# Designing a minibinder against a STAS domain from Blastococcus

The site on this Blastococcus STAS domain-containing protein posed a mixed chemical problem. A loop offered exposed backbone groups that needed hydrogen-bond partners, while a helix beside it presented greasy side chains next to an arginine. A binder had to cover the nonpolar surface without stranding the polar groups.

Target sequence: MPGADATALSVEVRRDGDRPVVAASGELDVLGRELLDAVLSHVRETHSGVVAVDLSGVSFVDSHGLAPALGADVVLVAASPPVCRLLRLMGLPVPAMR

Starting design, a 93-residue minibinder: SEEERLEKLRRIIAREMREFAEIAPKFGKFVAVDRDGEVTIFKNGVPLDSVGGEEAAAEAESLEEEIEDLKRLIRELRKIIKEIRKKMEAERQ

Structure prediction before any mutation:
Amino acid sequence: MPGADATALSVEVRRDGDRPVVAASGELDVLGRELLDAVLSHVRETHSGVVAVDLSGVSFVDSHGLAPALGADVVLVAASPPVCRLLRLMGLPVPAMR
Amino acid sequence: SEEERLEKLRRIIAREMREFAEIAPKFGKFVAVDRDGEVTIFKNGVPLDSVGGEEAAAEAESLEEEIEDLKRLIRELRKIIKEIRKKMEAERQ
Repeated sequence: MPGADATALSVEVRRDGDRPVVAASGELDVLGRELLDAVLSHVRETHSGVVAVDLSGVSFVDSHGLAPALGADVVLVAASPPVCRLLRLMGLPVPAMR
Repeated sequence: SEEERLEKLRRIIAREMREFAEIAPKFGKFVAVDRDGEVTIFKNGVPLDSVGGEEAAAEAESLEEEIEDLKRLIRELRKIIKEIRKKMEAERQ
């Protein structure tokens, strides 16, 4: 059943070299934010540098759920179309591919 | 020019969106974007009217359409922000 991608956020941690990448997929809403915040907090227990966040798998985002990716301690390295649109509406930088 | 008008509207919407994001969660209101690019404003978990072009397609077809979509979104955000501010003032009295 594909309901997990449509209704709930999945978060995984992977590595890009020495840097942790927190990758989220699914719906980044109030509940998804709670999970994303928890995972970011966990990663920061063992990593003191900037943590990368990958939102390229996010299919739904709201203004409350986006907040953890906007923190000074993270860098947003990828974003799905709905995340990009919300960032543009808020006047914030959108990850770009060069 | 229409490019200058669009840029002005983008600055206005960014200001309204940031204000909304700061004060609205306390009152259960937020802006969401779905996989089709549709922008929806939620009030206490109930979607309000779509403001981001679902009736006009997921993406604006011209600068004129984008300008009208942004004007509509700005108007809706201002209504909600005003409503929230009135509730906050009433709670102080």

All structures and binding outcomes here came from computational prediction, and none was measured in the laboratory.

In the starting model, the binder's first strand ran along the target loop, making backbone hydrogen bonds from V31 to target S63, V33 to target V61, and R35 to target S59. Binder M17, V33, V39 and L73 lay against the target's helical patch of P82, R85, L86, L89 and M90. Each round was compared with the current lead, the best design up to that point.

## The binder's helices and connecting loop

The first swap, binder L63→I, was predicted to boost binding. Neither side chain kept a contact with the target from this spot in the second helix, although binder F30 now reached target V30. Isoleucine branches closer to the backbone than leucine and may have adjusted the binder's internal packing. This design became the current lead.

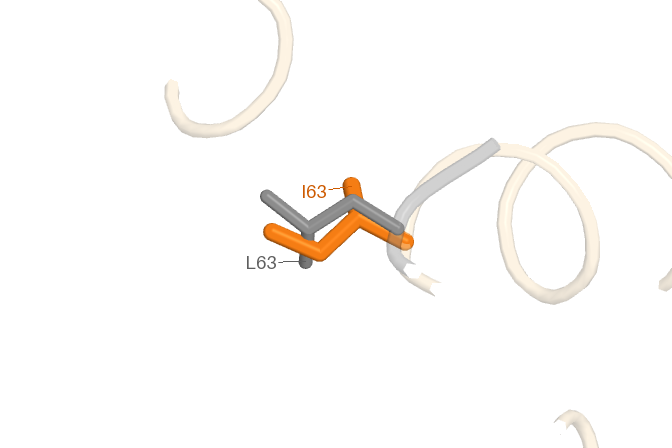
Binder L63→I, with no target residue near enough to draw; close-ups show the old side chain in gray, the new in orange and target residues in blue. In every panel, a dashed line is a polar contact in that particular model; the description keeps to bonds found in a majority of the models.

With binder P25→N and A58→P together, predicted affinity was much lower, and no reliable bound arrangement emerged. P25 had grazed target H64, while loop residue A58 had no lasting contact. Moving proline in or out changes backbone freedom, so either swap could have disturbed the fold.

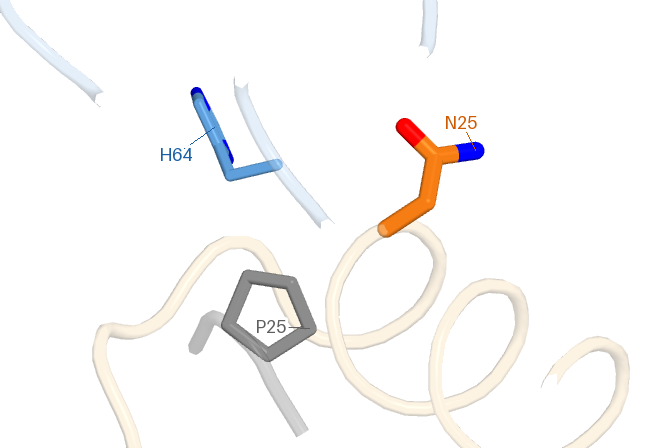
Binder P25→N near target H64, with the variant laid onto the earlier design's pose.

Binder E59→G was predicted to weaken binding. Neither residue held onto the target, so the contacts did not explain the loss. Glycine may have loosened this loop.

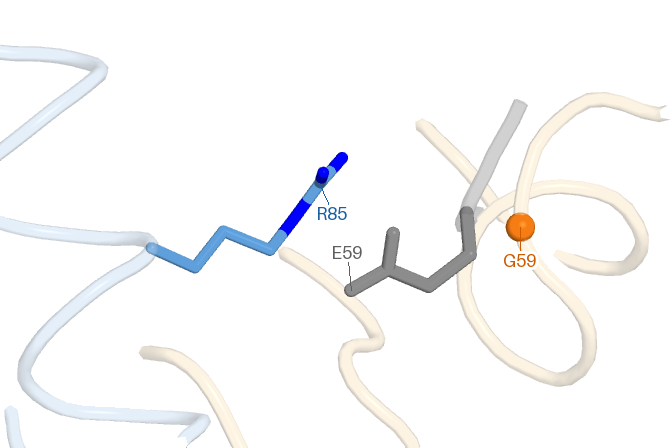
Binder E59→G, shown with target R85.

## The binder's strands and their surroundings

Pairing binder F30→L with L70→I was predicted to diminish binding. The strand's phenylalanine had rested on target V30, D62 and H64, and leucine kept only D62 and H64. In the second helix, isoleucine lost L70's faint touch on target L89. Both swaps trimmed nonpolar contact, and their effects could not be separated.

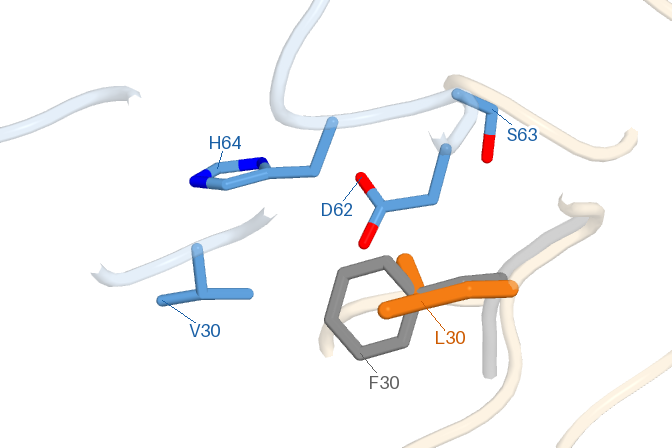
Binder F30→L beside target V30, D62, S63 and H64.

Binder V33→R with E59→L was predicted to weaken binding severely, leaving no trustworthy model of the complex. V33 had paired with the backbone of target V61 and nestled against target P82, R85 and L86, whereas E59 had no steady partner. A long cation plausibly fitted poorly in that compact space beside another arginine, though the loop swap could also have contributed.

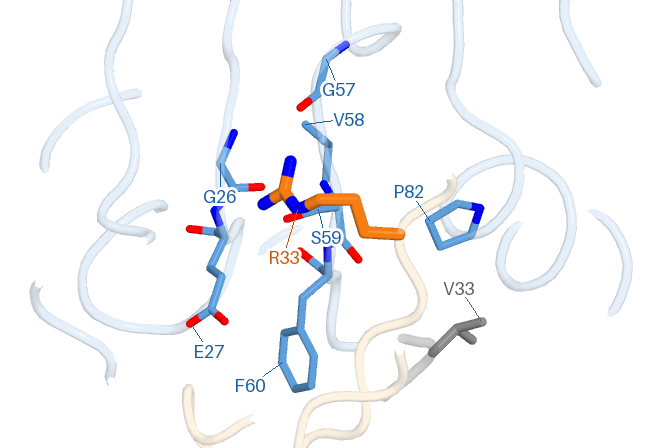
Binder V33→R laid onto the earlier design's pose, with target G26, E27, G57, V58, S59, F60 and P82.

Predicted affinity was far lower for binder F30→K combined with L70→M. Lysine stayed against target D62 and H64 and formed a salt bridge with D62, but lost target V30. Methionine lost the light contact with target L89. Elsewhere, binder P25 settled onto target H64 and binder E54 onto target R85. These additions did not compensate, perhaps because an exposed ion pair gains little once water has been displaced from both charges.

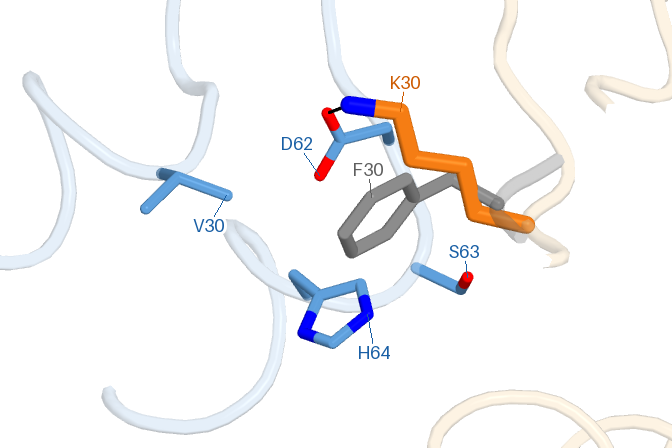
Binder F30→K beside target V30, D62, S63 and H64.

Binder D49→L, in the third strand, was predicted to diminish binding sharply. Neither side chain engaged the target, but binder F30 slipped off target V30. Any effect was presumably indirect.

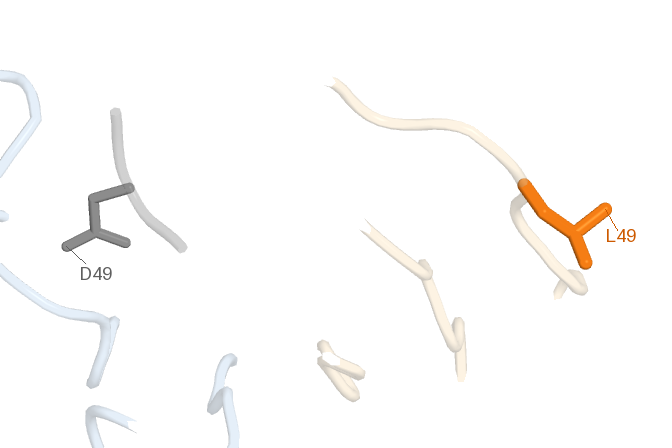
Binder D49→L, with the old binder laid onto the new pose and no target residue close enough to draw.

## The edges of the site

Binder R18→A gave a much lower predicted affinity, and the binder could not be placed with confidence. From the first helix, arginine had only brushed target M90 and G91. It may have mattered more than that suggested, since arginine can donate hydrogen bonds to the free carbonyls at a helix end and alanine's side chain cannot.

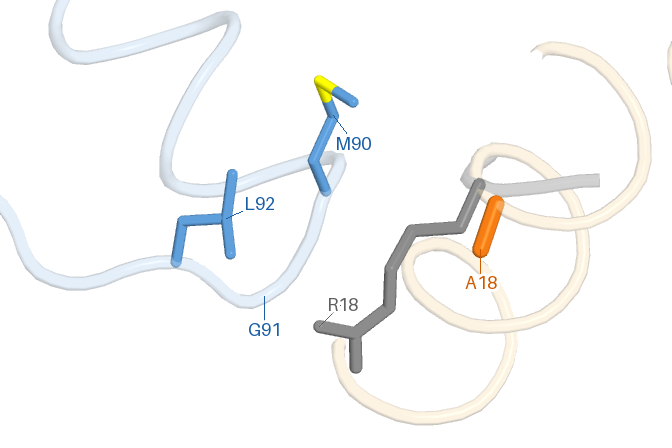
Binder R18→A laid onto the earlier design's pose, near target M90, G91 and L92.

Binder L48→K left predicted affinity about the same. Leucine had made no steady contact from the third strand, whereas lysine lay against target E27 and F60 and formed a salt bridge with E27. The cost of desolvating and ordering a flexible side chain may have cancelled the gain. The swap was not kept.

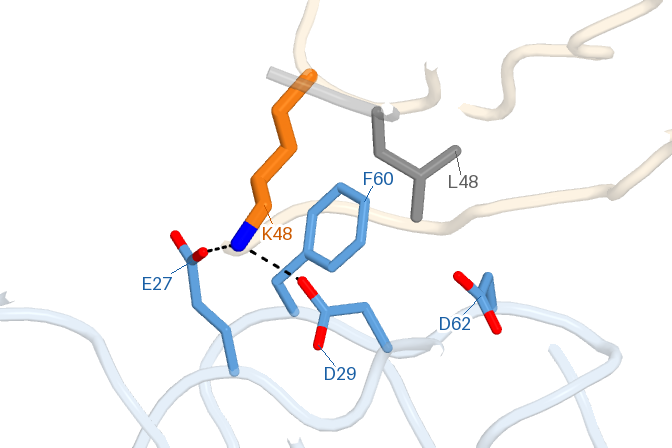
Binder L48→K with target E27, D29, F60 and D62.

Binder D34→I was predicted to weaken binding greatly, with no dependable bound structure. Aspartate had lightly touched target S59, F60 and P82, between the backbone-pairing binder residues V33 and R35. Aspartate often stabilizes turns, so isoleucine may have distorted the end of this strand.

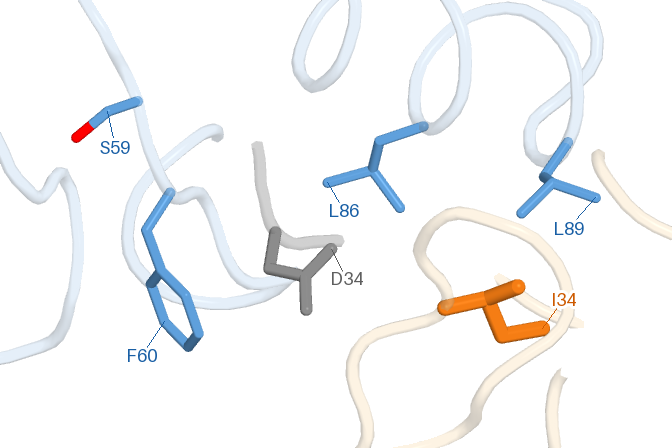
Binder D34→I laid onto the earlier design's pose, with target S59, F60, L86 and L89.

## The sheet facing the target loop

Binder K29→Y and F30→Y together were predicted to strengthen binding. Position 29 had no steady contact before or after. At position 30, tyrosine kept target D62 but lost target V30 and H64, so extra contact did not explain the gain. Tyrosines favor strands and may have steadied the sheet, but neither swap could be credited alone. Both joined L63→I in the current lead.

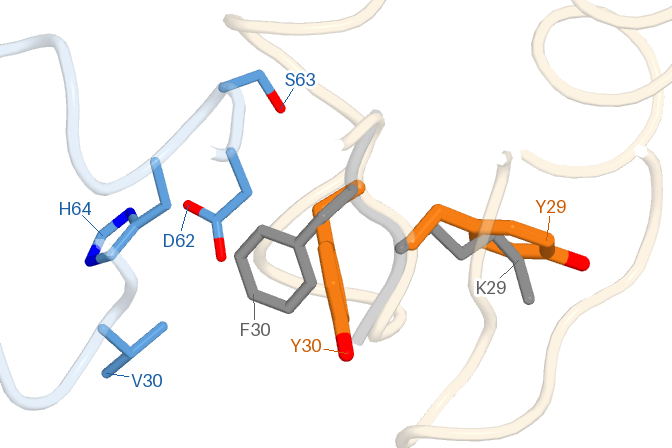
Binder F30→Y and K29→Y, with target V30, D62, S63 and H64.

For binder A32→K, predicted affinity was lower. Lysine preserved alanine's contacts with target F60 and D62 and added a salt bridge to target E27, while binder D34 came to rest on target F60. A small side chain probably suited this close approach between the chains better.

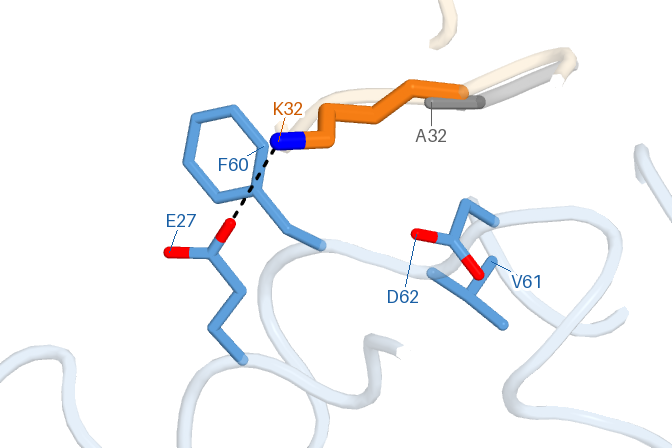
Binder A32→K among target E27, F60, V61 and D62.

Binder D49→L, now made on the tyrosine-bearing lead, was predicted to boost binding. Again neither residue held a target contact. The same swap had fared very badly before Y29 and Y30 were present, suggesting that its effect depended on the surrounding sheet, although the contacts revealed no mechanism. L49 was carried into the current lead.

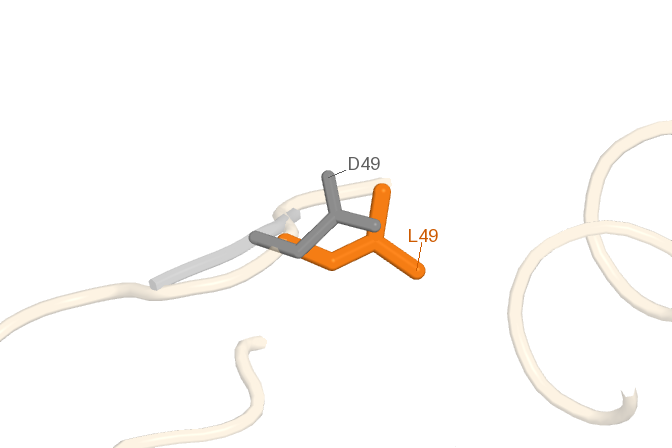
Binder D49→L, with no target residue within drawing range.

## Around the target's helical patch

Binder E66→I was predicted to diminish binding. Glutamate had reached from the second helix to form a salt bridge with target R85, and isoleucine made no lasting contact. Binder R35 also stopped resting on target S59. Removing the arginine's charged partner was the likely cost.

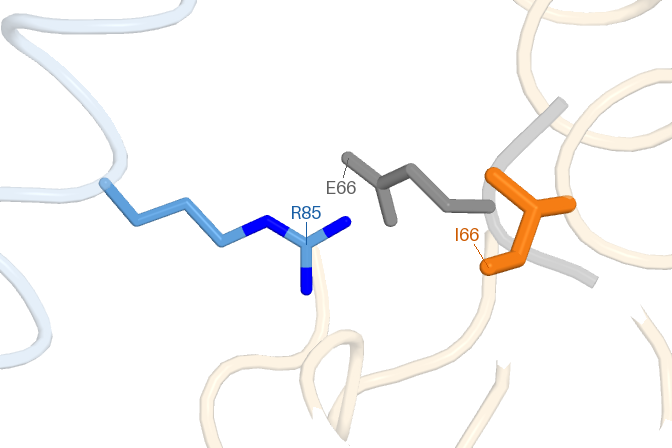
Binder E66→I opposite target R85.

Predicted affinity was lower with binder V39→Y, in the second strand. Like valine, tyrosine lay against target R85 and L89, and it added a hydrogen bond to R85. The larger ring may have crowded a space that valine already filled well.

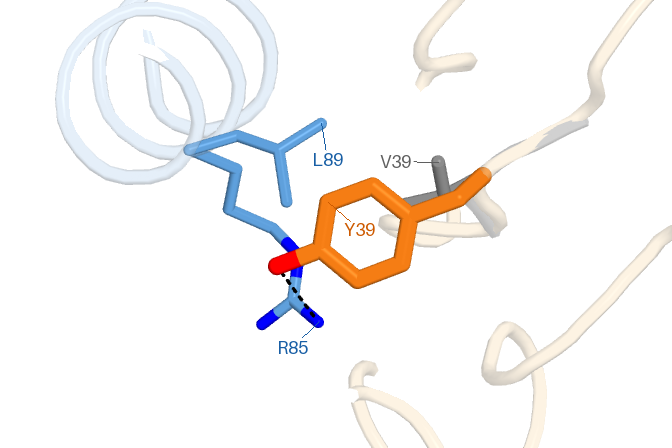
Binder V39→Y against target R85 and L89.

Binder A14→F was predicted to weaken binding. Alanine had skimmed target L89, M90 and G91 from the first helix, while phenylalanine pressed on M90 and G91 but no longer touched L89. Its bulk may have kept the helix from sitting as closely.

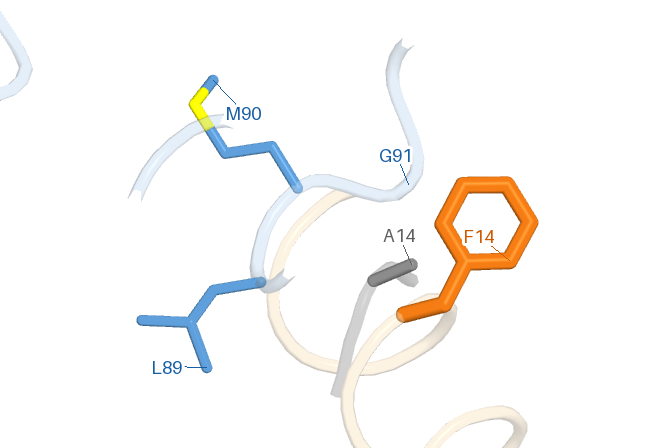
Binder A14→F near target L89, M90 and G91.

Combining binder F20→Y with E66→Q gave a lower predicted affinity. Tyrosine lost phenylalanine's marginal contact with target S63, and glutamine lost the salt bridge to target R85. Glutamine resembles glutamate in shape but is neutral, so this result and E66→I both suggested that the charge mattered, though F20→Y may have shared the cost.

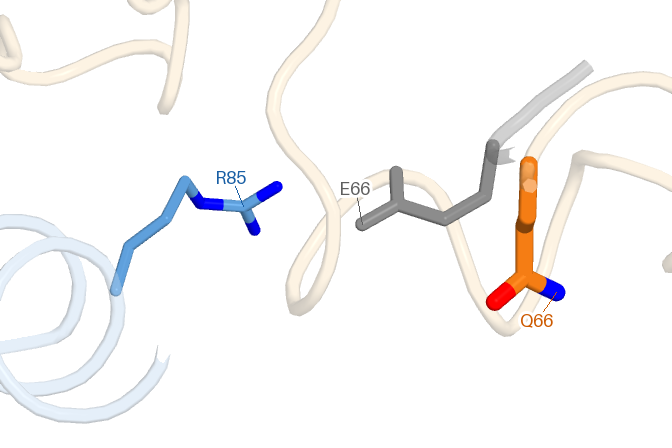
Binder E66→Q opposite target R85.

## What this target wants from a binder

The best design overall carried K29→Y, F30→Y, D49→L and L63→I. Its predicted affinity was far higher than that of the start, and its interface was modelled with confidence.

Final sequence: SEEERLEKLRRIIAREMREFAEIAPKFGYYVAVDRDGEVTIFKNGVPLLSVGGEEAAAEAESIEEEIEDLKRLIRELRKIIKEIRKKMEAERQ

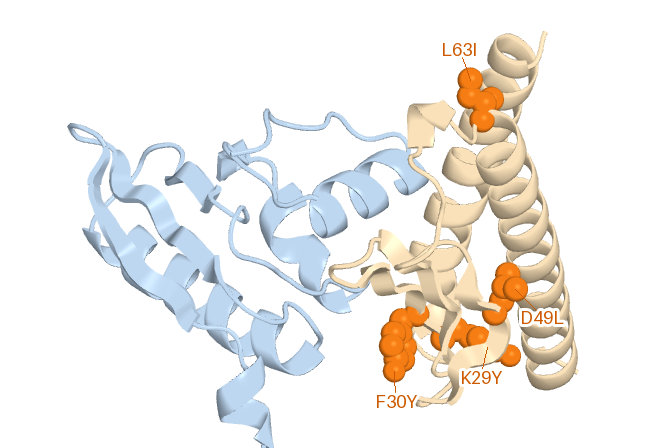
The final complex, with the target in pale blue, the binder in pale orange and side chains that differ from the start as orange spheres.

In the final model, binder V31, V33 and R35 still paired with the backbone of target S63, V61 and S59, and binder Y30 lay against target D62 and H64. Binder I13 and M17 covered target L89, with M17 also reaching M90, and binder R18 donated a hydrogen bond to the backbone of target M90. Target R85 was held by the backbone of binder G37, the side chain of V39 and the salt bridge from E66.

The predictions favored an intact pairing strand, with an aromatic residue at binder position 30, a small one at 32, a compact nonpolar one at 33 and aspartate at 34. Facing the target helix, they favored alanine at binder position 14, valine at 39, arginine at 18 and a negative charge at 66. They disfavored extra bulk at these close approaches, and lysines that added salt bridges to target E27 or D62 brought no predicted gain. Most of the retained swaps lay outside direct contact, so the predictions also favored tuning the scaffold behind the interface, with each swap judged in the sequence that would carry it.